# A nanobody against an actinomycete VOC family protein

The surface we are looking at is largely nonpolar. Helices present methionines, an isoleucine and a proline, and beside them lie strands bearing a tryptophan and a glutamine, and a loop with a cysteine. It belongs to a VOC family protein from Actinomycetes, and our binder is a nanobody. Every structure and effect here is a prediction, with no binding measurements behind it.

The target sequence: MLCRDEGEIDAYWANLSHVPDSEQCGWCKDRFGISWQIIPENMADLTRRPEQIGVMMGQKKIVIEELENA

The starting nanobody: QVQLVESGGGVVQTGDSLMLSCTVSGHSFSDSYEGWFRQTPRKQREFVAAIDISDGEPIYGNSVKGRFTVSRDNAKNMVYLRMNSLKPEDTAVYFCAVVLFIYDPDDGFYIRPYWGQGTQVTVSS

The predicted pose of the binder on its target:
Amino acid sequence: MLCRDEGEIDAYWANLSHVPDSEQCGWCKDRFGISWQIIPENMADLTRRPEQIGVMMGQKKIVIEELENA
Amino acid sequence: QVQLVESGGGVVQTGDSLMLSCTVSGHSFSDSYEGWFRQTPRKQREFVAAIDISDGEPIYGNSVKGRFTVSRDNAKNMVYLRMNSLKPEDTAVYFCAVVLFIYDPDDGFYIRPYWGQGTQVTVSS
């Protein structure tokens, strides 16, 4: 699920994430057990460097600013 | 599915060398990064080293540059981390990681990370 900005990420995350223990790297699981990845449209650009991948791997919901500042 | 098994951790002294190994199974290596991360007692996860599978180039974190070498054996599906000139600040749990970049015609682009269970490296002064 590709989002334009952090606000769209937050909205989808709030509606879909139902299983806290499943949250990692933008992945969440809904109440029906379906897994979703909620990421920005430019995620490929935000994960170009290994430092950015390391930051992403420590995230549950994606926080764009943290990837930009990595 | 994808499985990552680290080995080679242990207790060593300042200045020693140690080599970590990671067996990676359950996927083909194409659009991926393979690397090593570490988590200190303060629970900060830190990037150590990675290989960009597309061009084979290694990338190192600043704190380990010149001391550590990451390498890959495609025939054995293994990733290695050779650590030289170890310091007490290198003490951490070291995690092998694989990050797959997936381009699905129906589902689009997504990223799937896989983590090992970690191996402890302790460097005594």

We number sequentially along each chain, without an antibody numbering scheme, and all edits are in the binder. At the start, its CDR3 loop covers target residues including C25, W27, M43 and M56, while CDR1, CDR2 and the framework rest on the target's P50, I53, G54 and M57. Each variant is built on the running best and compared with it.

## CDR3 and the strands beneath it

We begin with A50G in CDR2 and I111D in CDR3, and the modelled interface deteriorates sharply. Binder A50 has no steady contact, but I111 lies against target M43 and M56 while its backbone hydrogen-bonds to target W27 and Q37. The variant finds no reliable pose. Burying a charge among methionines is a likely cause, though the glycine may contribute.

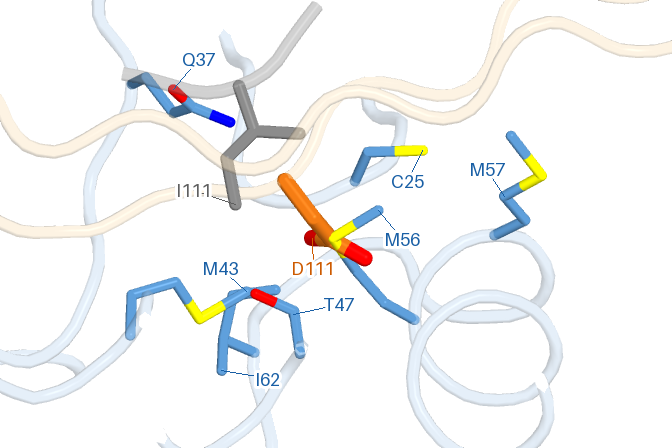
I111D, laid onto the earlier pose near target Q37, M43 and M56, with the old side chain gray, the new one orange and target residues blue. The close-ups each come from a single predicted structure, whose polar contacts are dashed; some don't hold up in repeat predictions, and the text doesn't count them.

Together, E57T, D107Y and P113L are predicted to boost binding. Binder positions 57 and 107 have no steady contacts beforehand; now T57, in CDR2, meets target P50, and Y107 grazes target L2. Leucine at 113 keeps the proline's contact with target C25 but loses target M57. Elsewhere, binder Q44 gains a hydrogen bond to the backbone of target P20, and binder R112 eases off target W27. Trading two acids for uncharged residues may suit this oily surface, but we cannot divide the credit. All three edits enter the running best.

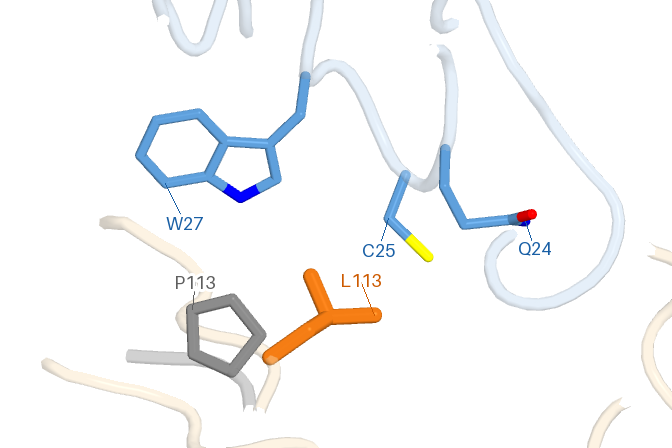
P113L beside target Q24, C25 and W27, with the old binder laid onto the new pose.

D106Y is predicted to be neutral. Neither side chain at this CDR3 position holds a contact with the target, and we keep the aspartate.

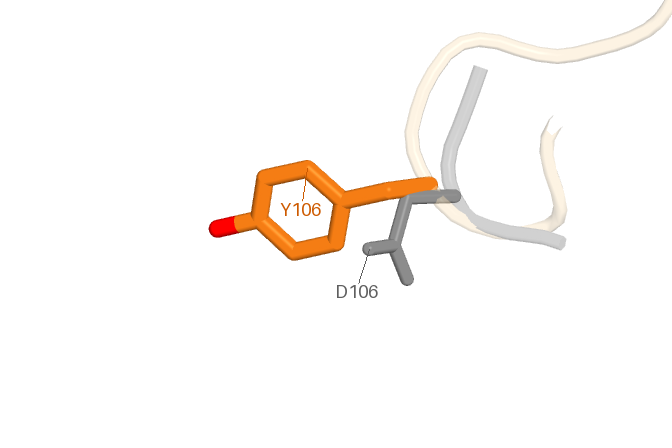
D106Y, with no target residue close enough to draw.

Pairing F109W with L113G is predicted to be severely damaging. Binder F109 normally sits on target M43 and A44, and L113 on target C25, but now no dependable pose emerges. Tryptophan may be too bulky, or glycine may strip away packing and loosen the loop.

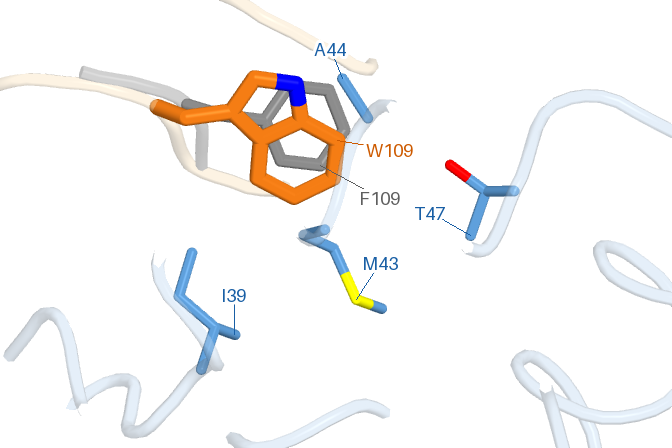
F109W among target I39, M43, A44 and T47.

With F101L and I111L, the modelled interface deteriorates. Binder L111 preserves the backbone hydrogen bonds and the contact with target M56, and adds target C25; binder Y103 also reaches target A44. However, L101 only brushes target I53 and M56, where the phenylalanine packs properly. Losing that broad ring is a plausible cost, though neither edit is tested alone.

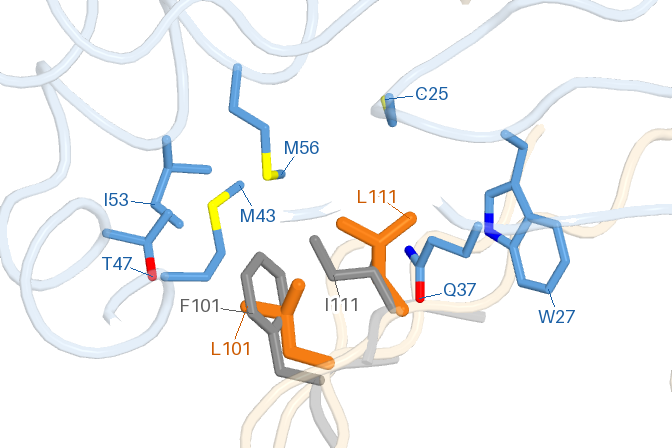
I111L and F101L with target C25, W27, Q37, I53 and M56.

Next come G108M, F109Y and I111N, a combination predicted to diminish binding greatly. Binder G108 only skims target L2, whereas F109 and I111 cover the target's M43 and M56 respectively. The variant has no reliable pose. A polar asparagine against methionine is one suspect, and the loss of glycine's flexibility is another.

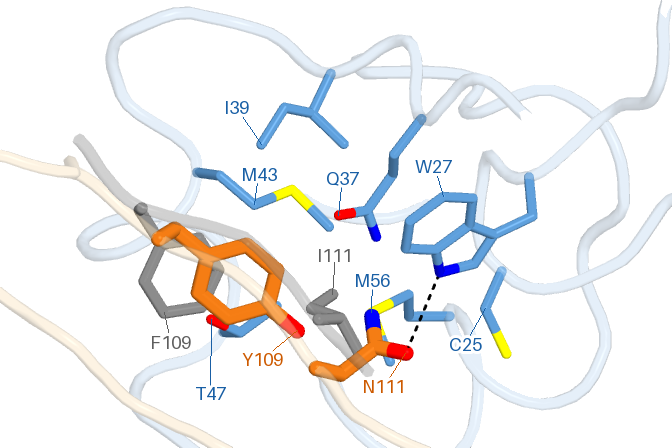
F109Y and I111N near target W27, Q37, M43 and M56.

## Across the helices and the neighbouring loop

V99L with F109Y is predicted to be deleterious. Both CDR3 positions keep their target partners, M57 for the first and M43 and A44 for the second, and binder A50 also reaches target M57. But the framework suffers: Q44 and R45 lose hydrogen bonds to target P20 and K60, and W115 leaves target Q24. The larger side chains may shift how the nanobody sits.

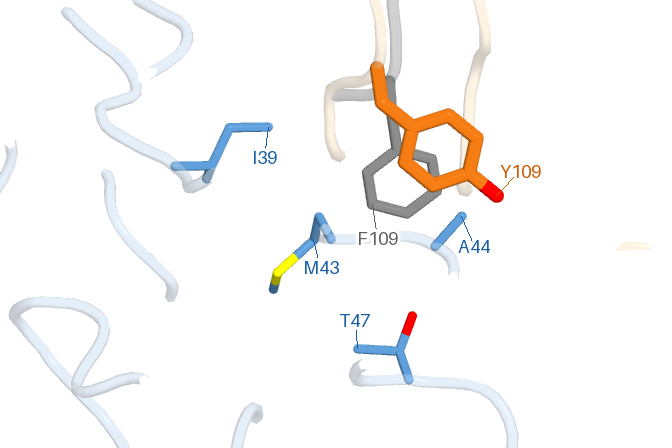
F109Y beside target I39, M43, A44 and T47.

When we combine I111F and L113S, the modelled interface deteriorates drastically. No trustworthy pose remains to replace the binder's contacts with target C25, W27, Q37 and M56. A rigid ring may not fit the isoleucine's space, and serine offers little nonpolar surface to the cysteine.

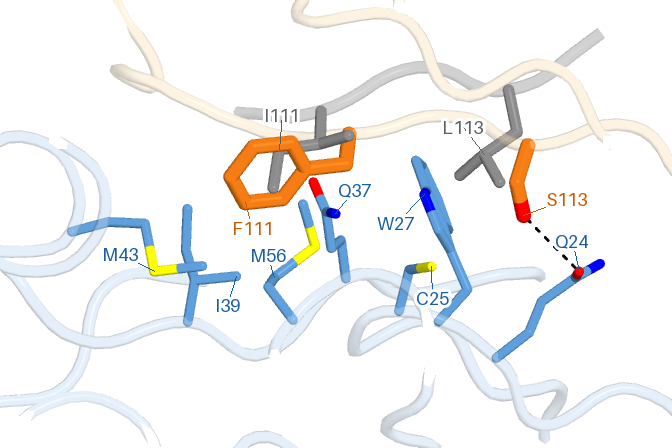
I111F and L113S with target C25, W27, Q37 and M56.

S32A, in CDR1, is predicted to be tolerated, with no real gain. Neither serine nor alanine engages the target steadily, and the running best stands.

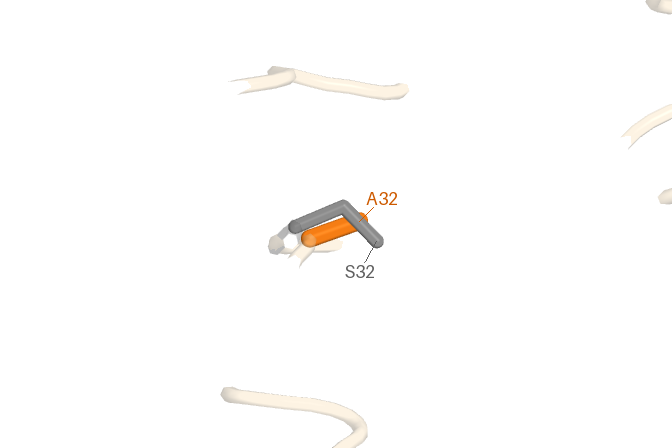
S32A, with no target residue within drawing range.

Y33M and F101L together are predicted to be strongly deleterious. Methionine at binder position 33 still touches target I53 and M57, as tyrosine does, but L101 keeps only I53 and gives up target M56. Binder Q44 loses its hydrogen bond, and new contacts from binder A50 and L113 do not appear to compensate. Two aromatic rings have gone from one helical patch, so it is probably less well covered.

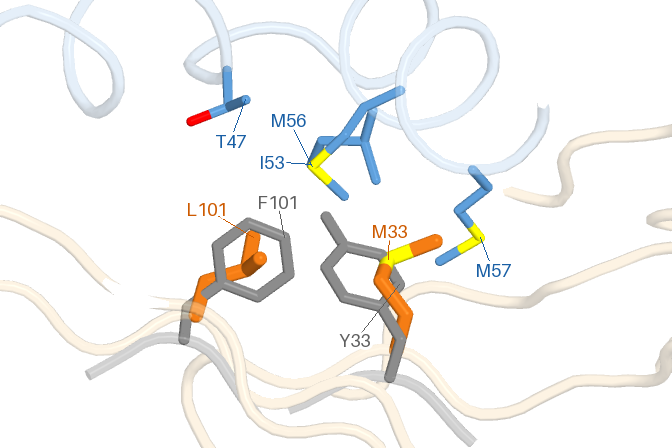
Y33M and F101L over target I53, M56 and M57.

R112P is predicted to diminish binding steeply, leaving no reliable pose. This CDR3 arginine has no steady contact in the running best, so contacts do not explain the result. Proline restricts the backbone, which might matter next to binder I111 in this particular sequence.

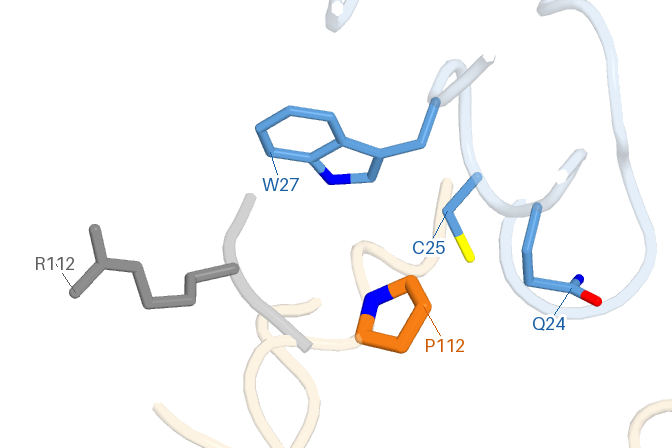
R112P laid onto the earlier pose, near target Q24, C25 and W27.

Now take Y33M, Y110V and I111N: they are predicted to be highly damaging. Binder Y110 only grazes target Q37 and I39, while Y33 and I111 have firmer nonpolar contacts on the helices. Once again, a variant with a polar residue at 111 cannot be placed with confidence, although the other edits may share the blame.

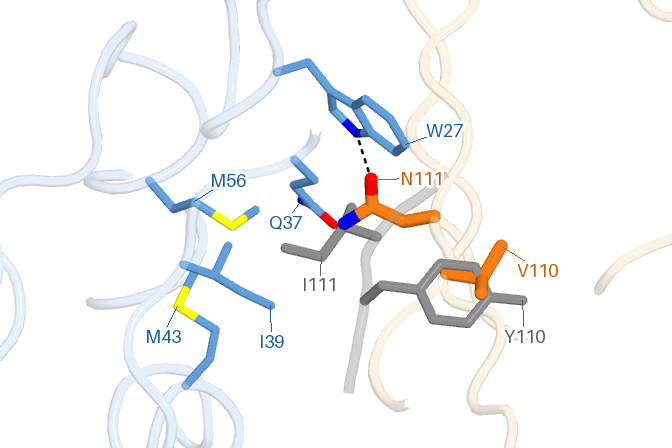
I111N and Y110V near target W27, Q37, I39 and M56.

Under Y33R, F109Y and Y110L, the modelled interface deteriorates. Binder Y109 keeps its contacts, adds target I39 and hydrogen-bonds to target T47, while L110 touches as lightly as the tyrosine it replaces. Binder R33 retains target M57 but loses I53. A charged side chain on this nonpolar patch may outweigh the gains, so a new hydrogen bond is no guarantee of progress.

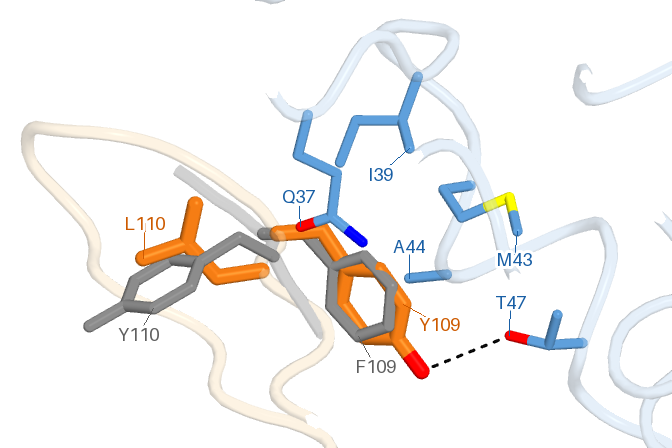
F109Y and Y110L with target Q37, I39, M43 and T47.

## CDR2 and the flanks of CDR3

D52N and I53V, both in the binder's CDR2, are predicted to be advantageous. Neither position has a steady target contact before or after, and binder Q44 even loses its hydrogen bond to target P20. The contacts offer no explanation; removing a charge and trimming a side chain may act through the loop's shape. We carry both forward.

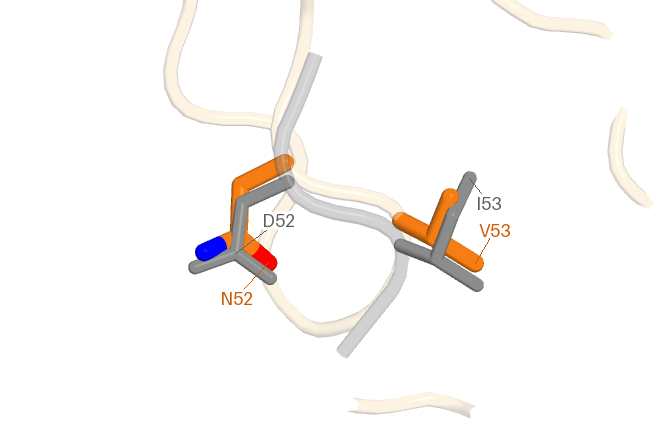
D52N and I53V, with no target residue near enough to show.

With L100A, the modelled interface improves. Neither leucine nor alanine holds a target contact, so the effect is presumably indirect, perhaps letting the binder's V99 and F101 settle on either side. The alanine joins the running best.

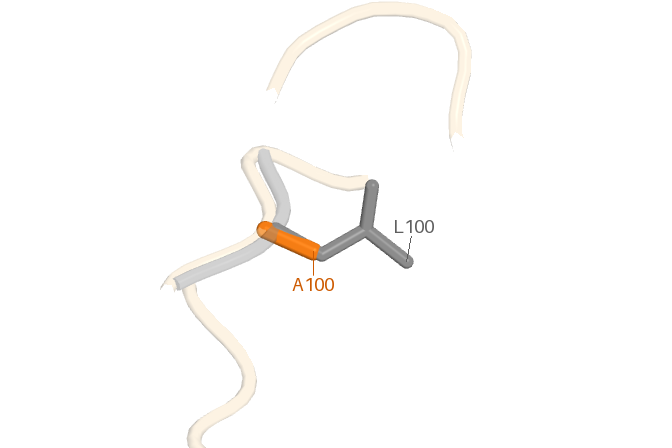
L100A, with no target residue close enough to appear.

L113N is predicted to be severely deleterious. The binder's leucine nestles against target Q24 and C25, whereas asparagine only skims these and W27, and a new contact between binder F109 and target I39 does not make up for it. This single edit keeps a similar size while adding polarity, which suggests that the site wants nonpolar packing.

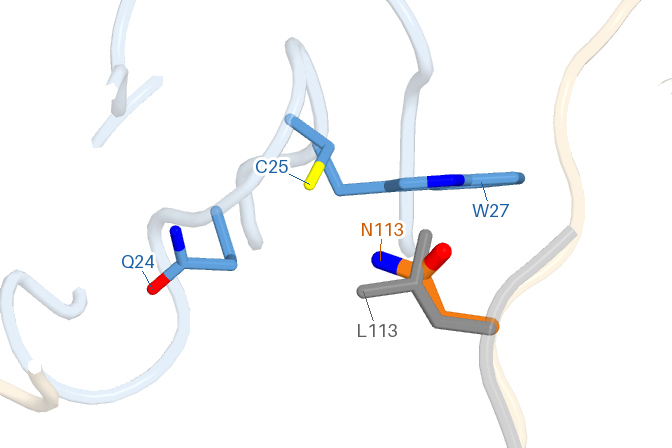
L113N beside target Q24, C25 and W27.

D106Y and R112P together are predicted to be beneficial. Binder Y106 still has no steady contact, and P112 brushes target W27 just as the arginine now does, but neighbouring L113 gains packing on that tryptophan. Proline may hold the leucine in a useful position. Yet earlier, taken singly, D106Y is neutral and R112P very damaging in the predictions, so the pairing or the intervening edits evidently matter. We keep both.

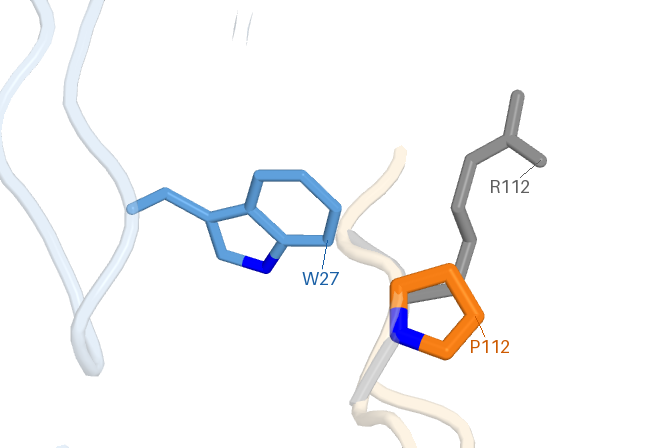
R112P next to target W27.

## The interface as a whole

That variant is the overall best. It carries D52N, I53V, E57T, L100A, D106Y, D107Y, R112P and P113L, and its confidently modelled interface is greatly improved over the start.

The final sequence: QVQLVESGGGVVQTGDSLMLSCTVSGHSFSDSYEGWFRQTPRKQREFVAAINVSDGTPIYGNSVKGRFTVSRDNAKNMVYLRMNSLKPEDTAVYFCAVVAFIYDPYYGFYIPLYWGQGTQVTVSS

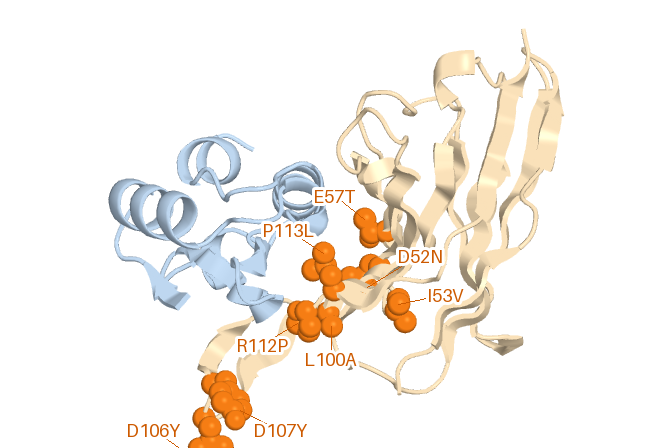
The final complex, with the target pale blue, the binder pale orange and side chains that differ from the start as orange spheres.

So what does this target want? The predictions favor nonpolar cover for its helices: binder Y33 on target I53 and M57, binder V99 on M57, binder F101 on I53 and M56, and binder F109 on M43 and A44. They favor isoleucine at 111, its side chain against target M43 and M56 and its backbone hydrogen-bonded to W27 and Q37. At 113 they favor leucine, against target Q24, C25 and W27. Around this core, binder T57 and I59 cover target P50, and framework Q44 and R45 supply hydrogen bonds.

The predictions argue most directly against a polar side chain at 113. They also discourage polar or aromatic residues at 111, removing the rings at 33 and 101, and enlarging 109, though those lessons come from combined edits. Away from the contacts, they favor alanine at 100 and a design with fewer acidic loop residues, while proline at 112 pays off only in a suitable sequence context.